Biochemist: The target is a MoaD/ThiS family protein from a Chloroflexota bacterium: MEAQTMMVNVRLSADMANILGKPRLTVPLEQDATVADLITILREQHPALQQNLNHVVPIISGHHASPTQQLSAGQEVALLRPIAGG

The starting binder is a nanobody, numbered sequentially along its chain: QVQLQESGGGLVQPGGSLRLSCAASGSTSGILNMGWYRQVPGKERELVATISSGGRKRFADSARGRFTISRGNAKNTVYLQMNNLKPEDTAVYYCWSLYASIYFQETWGQGTQVTVSS

The predicted pose of the binder on its target:
């Protein structure tokens, strides 16, 4: 079984963008990878974001994405903070 | 919330094997990915292996080919089979879990020591 990769775009919330010095990432994932897999890989590739990634809501096409939702090549996932004020 | 408890660590000779187990308890219905990280004193915690709720496995390069990861059915238990152990595998091994309700959260176990020494 050969692994195939797809590239997914991630838009970072301001706190994470400040930590990495850039507002966006392109992340290679295996085919059929889910939102949960994306979060897991981001934690691995960017240890400085681990605390920030503990409390994010993934948004795809303006909607909350299910943790088990499969991702598609070229898709953008926005990682937002929960409600401000807390 | 979710609590994780590791077991199976110990002292083993180079070339030997160990099987680590981790059991999750508490509010386990939202558990998604589980896995294992390890930490050598003075260094950052590093990935060893993860397994998704659908069974997709990922391994650090140092573990690929020597370790296998599996997950019990329905399941709140993850296992790491470590074969052909080397002194460089000596570390505290932490169980890790990603879970979600409204947003993603992680939790960690207390750690189990693995020592590989001749």
């Amino acid at each position: 079984m050969e692994a195939q990769t797809m590239m997914v775009n991630v838009r970072l919330s301001a706190d994470m963008a400040n930590i990495l010095g850039k507002p966006r990432l392109t992340v290679p994932l295996e085919q059929d990878a889910t939102v949960a897999d994306l979060i897991t890989i981001l934690r691995e590739q960017h240890p400085a974001l681990q605390q920030n990634l503990n409390h994010v809501v993934p948004i795809i096409s303006g909607h909350h994405a299910s943790p088990t939702q499969q991702l598609s090549a070229g898709q953008e996932v926005a990682l937002l903070r929960p409600i401000a004020g807390g | 919330q979710v609590q994780l408890q590791e077991s199976g660590g110990g002292l083993v000779q180079p070339g030997g094997s160990l099987r680590l187990s981790c059991a999750a308890s508490g509010s386990t219905s939202g558990i998604l990915n589980m896995g294992w990280y390890r930490q050598v004193p003075g260094k950052e915690r590093e990935l060893v292996a993860t397994i998704s709720s659908g069974g997709r496995k990922r391994f650090a390069d140092s573990a690929r080919g020597r370790f296998t990861i599996s997950r019990g059915n329905a399941k709140n238990t993850v296992y790491l089979q470590m074969n052909n152990l080397k002194p460089e595998d000596t570390a505290v091994y932490y169980c890790w879990s990603l879970y979600a309700s409204i947003y993603f959260q992680e939790t960690w176990g207390q750690g189990t020591q693995v020592t590989v020494s001749s």

Structural biologist: The structures and the effects on binding discussed here are all computational predictions, not measurements.

Biochemist: What happens with L32→F/R58→L in the nanobody?

Structural biologist: The pair is predicted to impair binding, so the starting design stays as the template. L32, in CDR1, rests against the target's A36 and P67, while R58, in CDR2, lies on target I41 and forms a salt bridge with target E44. The variant has no reliable pose. Leucine cannot keep that salt bridge and phenylalanine may be too bulky, but their effects cannot be separated.

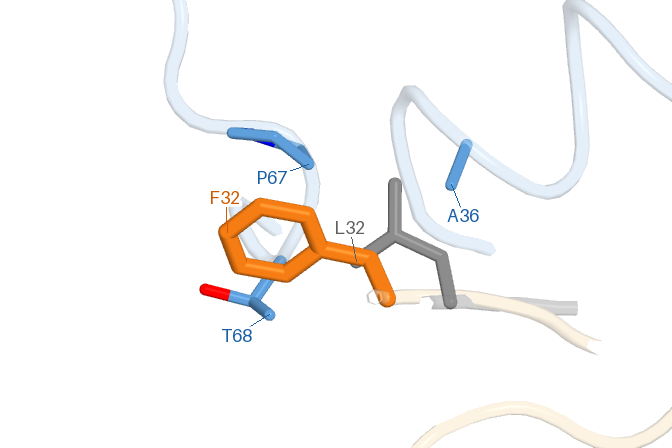
L32→F beside target A36, P67 and T68, with the old side chain gray, the new one orange and target residues blue. Only one of the repeated predictions is pictured each time, with dashes for its possible hydrogen bonds; the discussion ignores those that don't recur across predictions.

Biochemist: And F104→L, in CDR3?

Structural biologist: That design is more likely to bind, by the model, and becomes the template. The phenylalanine touches target V35, A36, I39, P58 and P67, and leucine keeps only the prolines. However, its backbone now hydrogen-bonds to target H55 as well as V56, and the binder's Q105 gains a hydrogen bond to H55. The smaller side chain may let the loop settle against this target strand.

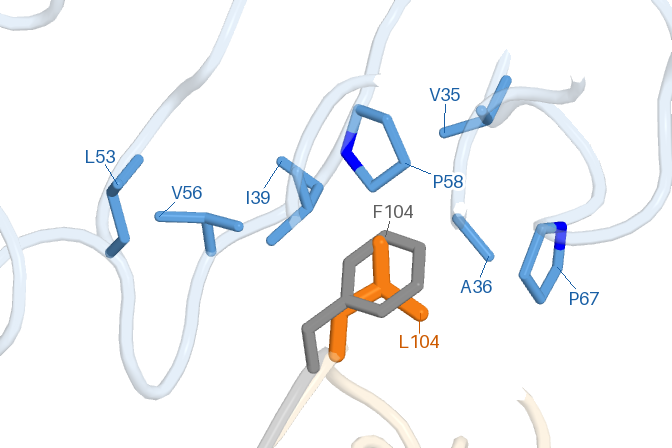
F104→L among target V35, A36, I39, V56, P58 and P67.

Biochemist: What about L98→I, also in CDR3?

Structural biologist: It is predicted to impair binding severely. L98 sits against A36 and I39 on a target helix, and with isoleucine the complex cannot be placed with confidence. Both side chains are hydrophobic and equal in size, so shape is the likely issue: isoleucine branches closer to the backbone.

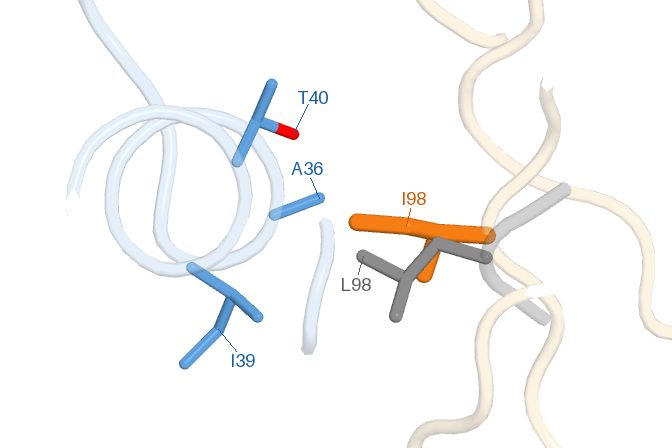
L98→I next to target A36, I39 and T40.

Biochemist: How does L98→A/S101→T/Q105→I fare?

Structural biologist: By the model, it is much less likely to bind. In the template, L98 covers target A36 and I39, S101 has no consistent partner, and Q105 hydrogen-bonds to target H55. No dependable pose emerges for the variant. Alanine is probably too short to fill leucine's place, though any of these CDR3 replacements could contribute.

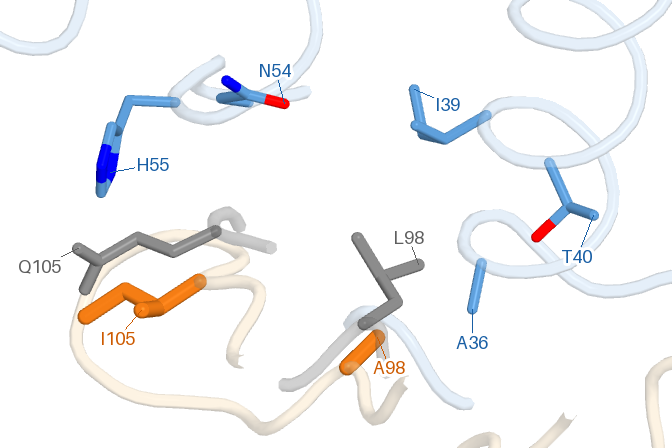
L98→A and Q105→I with target A36, I39, T40, N54 and H55.

Biochemist: Next is A100→Y/E106→T, in the same loop.

Structural biologist: This is predicted to improve binding and is carried forward. Tyrosine lies against target P67, which alanine only grazes. Threonine trades the glutamate's salt bridge with target R43 for a hydrogen bond, and hydrogen-bonds to target N54, including backbone to backbone. The binder's framework Y37 also reaches R43, although the hydrogen bonds to target H55 are lost. Either replacement could account for the gain.

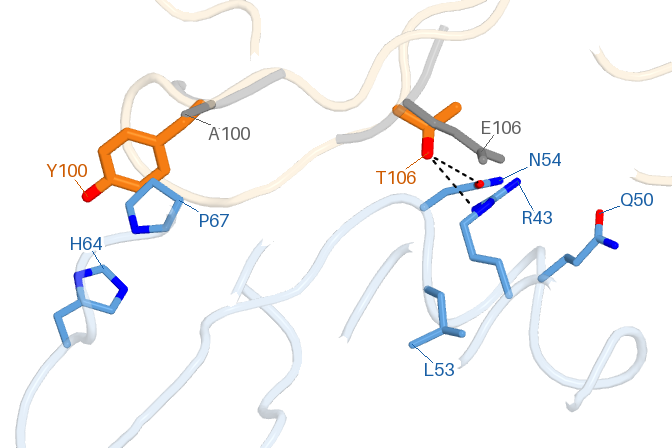
A100→Y and E106→T near target R43, N54 and P67.

Biochemist: What does Q105→L/T106→E do to that template?

Structural biologist: Predicted binding is strongly impaired. Leucine leans on target H55, which Q105 now scarcely reaches, and glutamate restores the salt bridge with target R43. But the backbone pairing between binder position 106 and target N54 goes, as does the hydrogen bond from binder Y37 to R43. The new contacts apparently do not compensate.

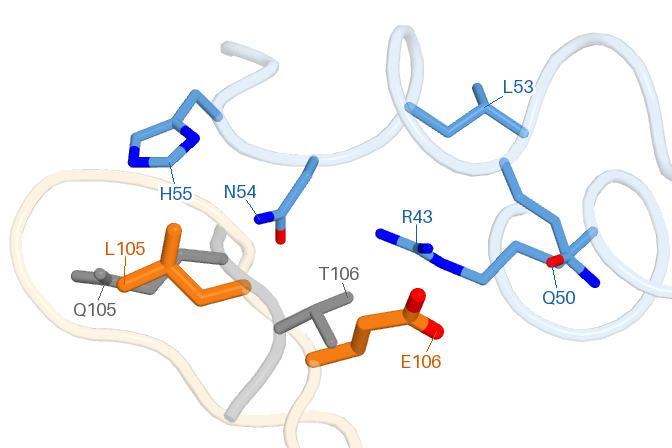
Q105→L and T106→E beside target R43, N54 and H55.

Biochemist: And T106→E alone?

Structural biologist: That design, too, is far less likely to bind, by the model. The salt bridge with target R43 and the hydrogen bonds to target H55 return, while the backbone pairing with target N54 is again lost. This isolates threonine as important alongside the binder's Y100. A short polar side chain may seat the loop better here than a long acid, even opposite an arginine.

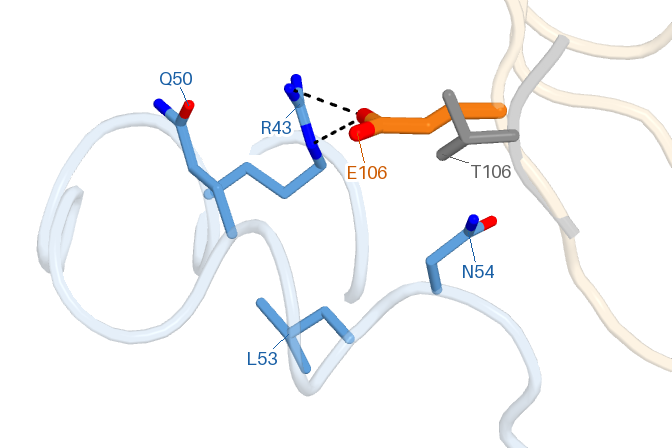
T106→E facing target R43, Q50, L53 and N54.

Biochemist: What comes of R58→K/Y100→R?

Structural biologist: Together they are predicted to impair binding greatly. Lysine keeps the positive charge in CDR2 but pairs with target E30, abandoning the arginine's contacts with target I41 and E44. The new arginine in CDR3 still touches target P67, while binder Y37 and T106 lose hydrogen bonds to target R43 and N54, respectively. Charge alone may be insufficient at 58, but losing the tyrosine ring could also matter.

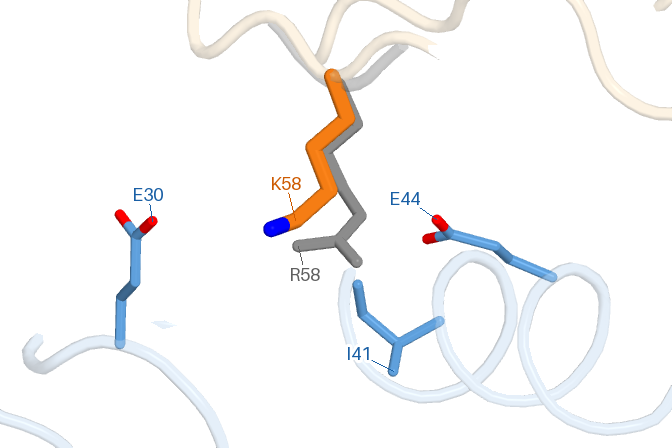
R58→K with target E30, I41 and E44.

Biochemist: How about F59→Y, in CDR2?

Structural biologist: Predicted binding is essentially unchanged, and the template keeps F59. Either ring only brushes target E44, so the added hydroxyl seems to have little to engage.

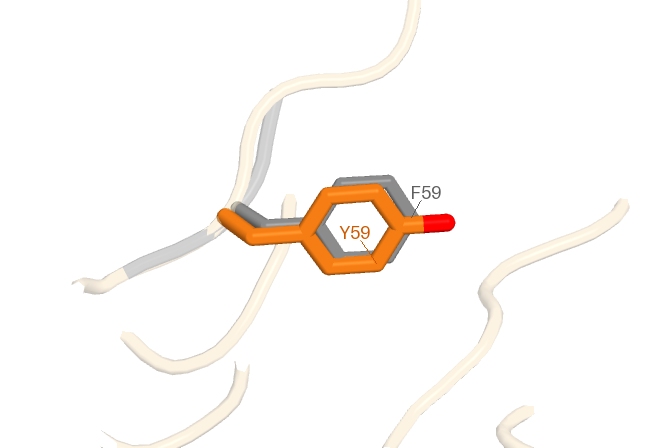
F59→Y, with no target residue close enough to be drawn.

Biochemist: Now take R58→P/W96→T/I102→S.

Structural biologist: The model makes this design much less likely to bind. Proline gives up target I41 and the salt bridge with target E44. In CDR3, W96 lies against target T40 and R43, whereas threonine finds no lasting contact. Binder position 102 is only faintly near target H64 either way. Binder F59 comes against target T40 and I41, but that probably cannot make up for removing large side chains from this helix.

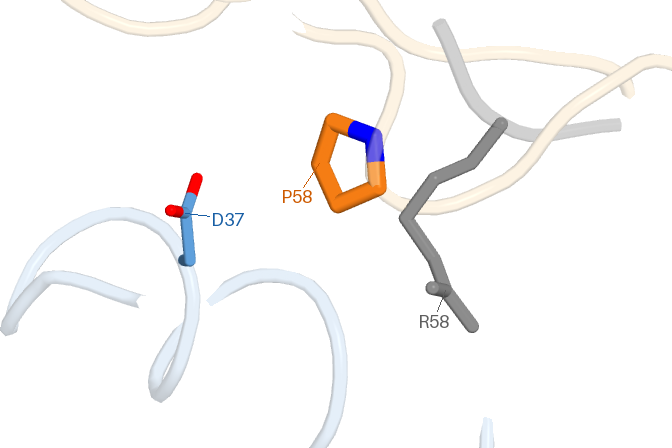
R58→P near target D37, with the old binder laid onto the new pose.

Biochemist: What about Q105→I by itself?

Structural biologist: It is predicted to improve binding, giving a new template. Isoleucine nestles against target H55, where glutamine makes only marginal contact. Binder Y103 gains a hydrogen bond to H55 and contact with target V56, although binder Y37 and T106 lose hydrogen bonds to target R43 and N54. A hydrophobic side chain seems to suit the histidine ring, which also points to the other replacements as the trouble in round four.

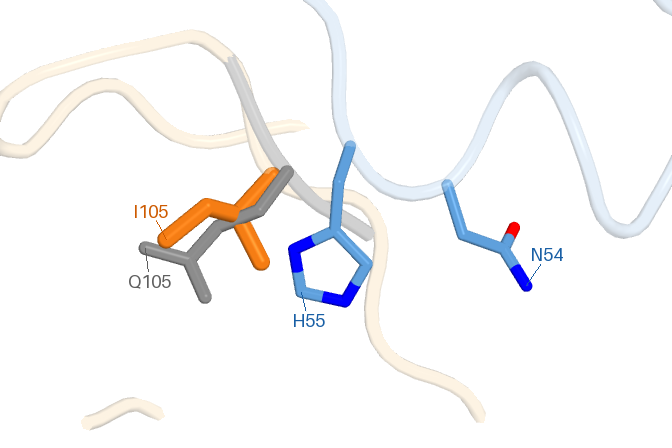
Q105→I beside target N54 and H55.

Biochemist: And L32→S/N33→P/I105→G?

Structural biologist: That combination is predicted to impair binding sharply, and no trustworthy pose is found. In CDR1, L32 touches target A36 and P67, and N33 hydrogen-bonds to target D37 and T40. Serine offers little hydrophobic surface, proline cannot donate a hydrogen bond, and glycine has no side chain to lay on target H55. Any of these could be responsible.

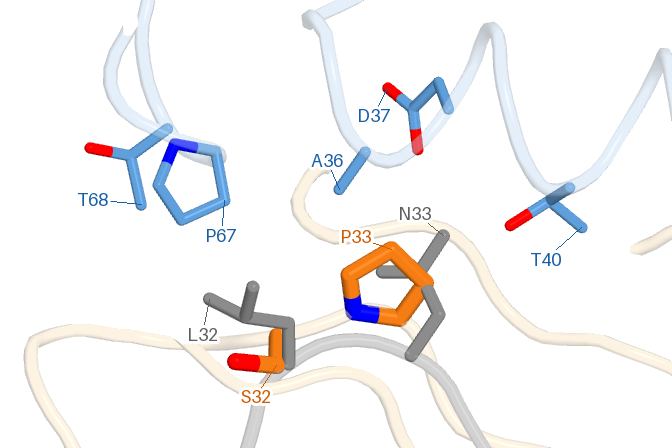
L32→S and N33→P with target A36, D37, T40 and P67.

Biochemist: What is the effect of S52→R/L104→F?

Structural biologist: The design is more likely to bind, by the model, and takes over as the template. In CDR2, serine hardly reaches target D37, while arginine forms salt bridges with target E30 and D37, as binder R56 loses its own to D37. Phenylalanine regains target V35, A36 and I39 and keeps the backbone bond to target V56. Leucine was favored in round two, so either the arginine drives this gain or the preference at 104 depends on the altered loop around it.

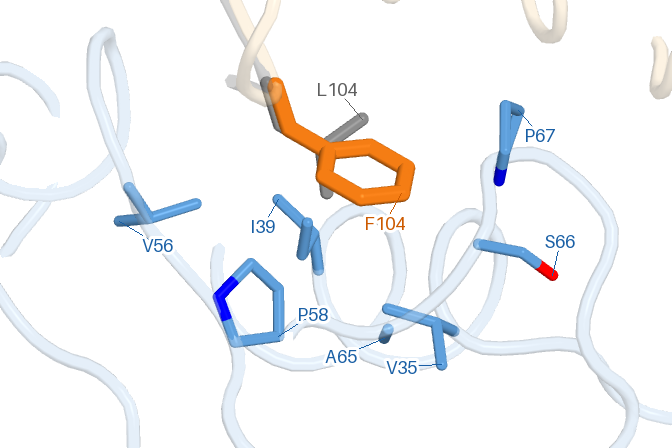
L104→F among target V35, I39, V56, P58 and P67.

Biochemist: Then G30→S/R52→S/I102→S?

Structural biologist: These replacements are predicted to improve binding, and all are kept. Binder positions 30, in CDR1, and 102, in CDR3, have no consistent target contact before or after. The salt bridges from binder position 52 disappear, and binder R56 regains one with target D37 while losing one with target D32. R56 may cover this acidic patch well enough alone, but the contacts do not really explain the gain.

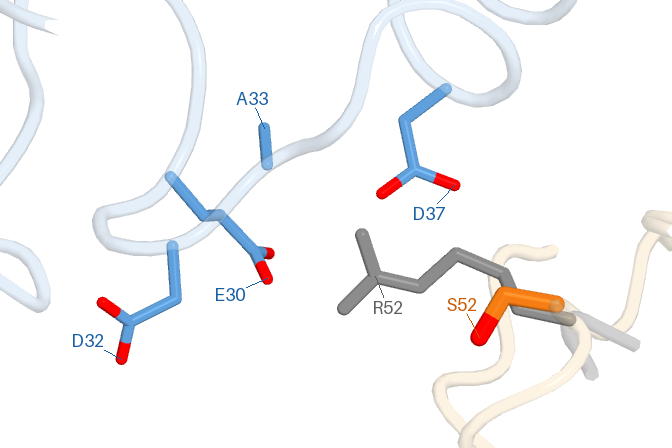
R52→S near target E30, D32, A33 and D37.

Biochemist: How does S30→R/K57→T/T106→E turn out?

Structural biologist: It is far less likely to bind, by the model. Binder positions 30 and 57, in CDR1 and CDR2, make no regular contact in either form. Glutamate again gains the salt bridge with target R43 and loses the backbone pairing with target N54, and binder I105 leaves target H55. Given round seven, glutamate is the main suspect.

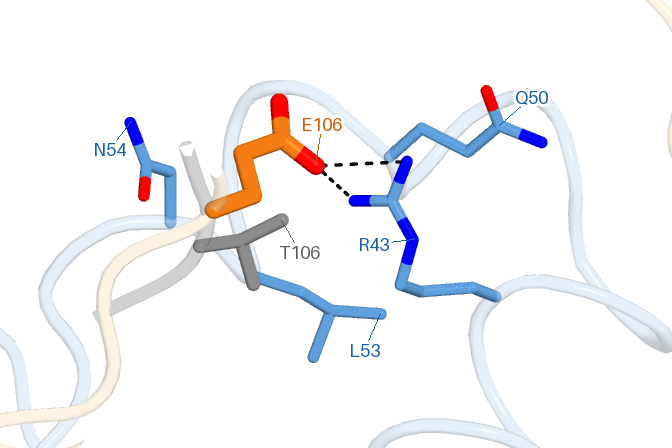
T106→E with target R43, Q50, L53 and N54.

Biochemist: And Y100→R/Y103→K, in CDR3?

Structural biologist: The prediction is that they impair binding heavily, with no convincing pose. Y100 rests on target P67, and Y103 spreads over target H55, V56, V57 and P82. Flexible, charged side chains are probably poor substitutes for rings on this largely nonpolar surface, though neither replacement is tested alone.

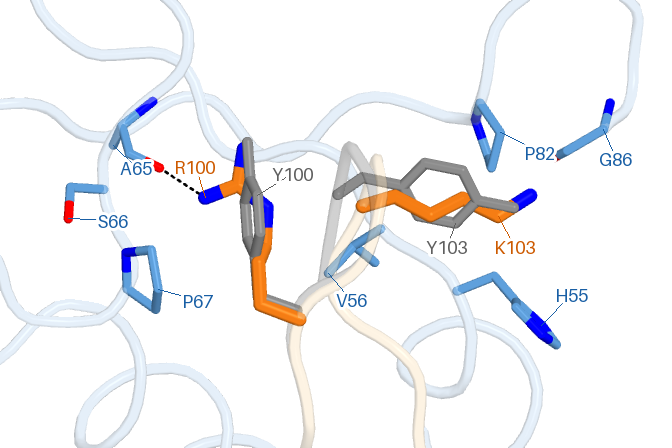
Y100→R and Y103→K near target H55, V56, P67 and P82.

Biochemist: Which design is best overall?

Structural biologist: The template from round fourteen, which carries G30→S/A100→Y/I102→S/Q105→I/E106→T relative to the start. It has a confidently predicted interface and is much more likely to bind than the starting design, by the model: QVQLQESGGGLVQPGGSLRLSCAASGSTSSILNMGWYRQVPGKERELVATISSGGRKRFADSARGRFTISRGNAKNTVYLQMNNLKPEDTAVYYCWSLYYSSYFITTWGQGTQVTVSS

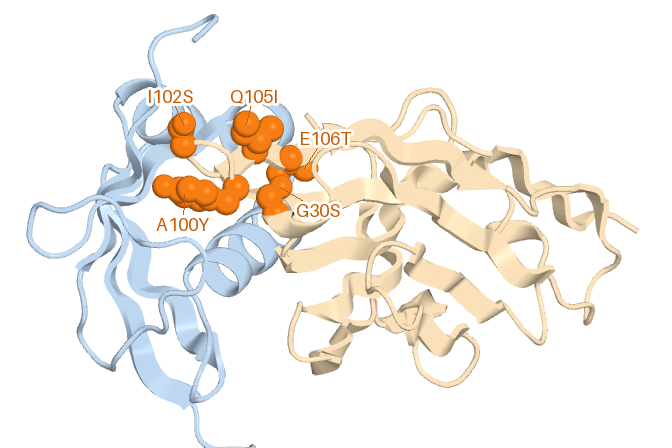
The whole final complex, with the target pale blue, the binder pale orange and side chains that differ from the start as orange spheres.

Biochemist: So what does this target want from a binder?

Structural biologist: The predictions favor a hydrophobic CDR3 spanning the target's helix and its H55–P58 strand. Binder L98 covers target A36 and I39, W96 covers target T40, and Y100 and Y103 lay rings on target P67 and the strand, respectively. Position 104 takes phenylalanine or leucine, depending on context, with its backbone bonded to target V56. The support from single replacements is clearest for leucine at 98, isoleucine at 105 against target H55, and threonine at 106 beside target R43 and N54.

Around that core, the favored designs keep binder L32 on target A36, N33 hydrogen-bonded to target D37 and T40, R56 paired with target E30 and D37, and R58 paired with target E44. The predictions argue against isoleucine at 98 and against glutamate at 106, despite its salt bridge. Replacing R58, shrinking W96, disrupting L32 and N33, or putting positive charges in place of the CDR3 tyrosines also looks unfavorable, though that evidence comes only from combined replacements.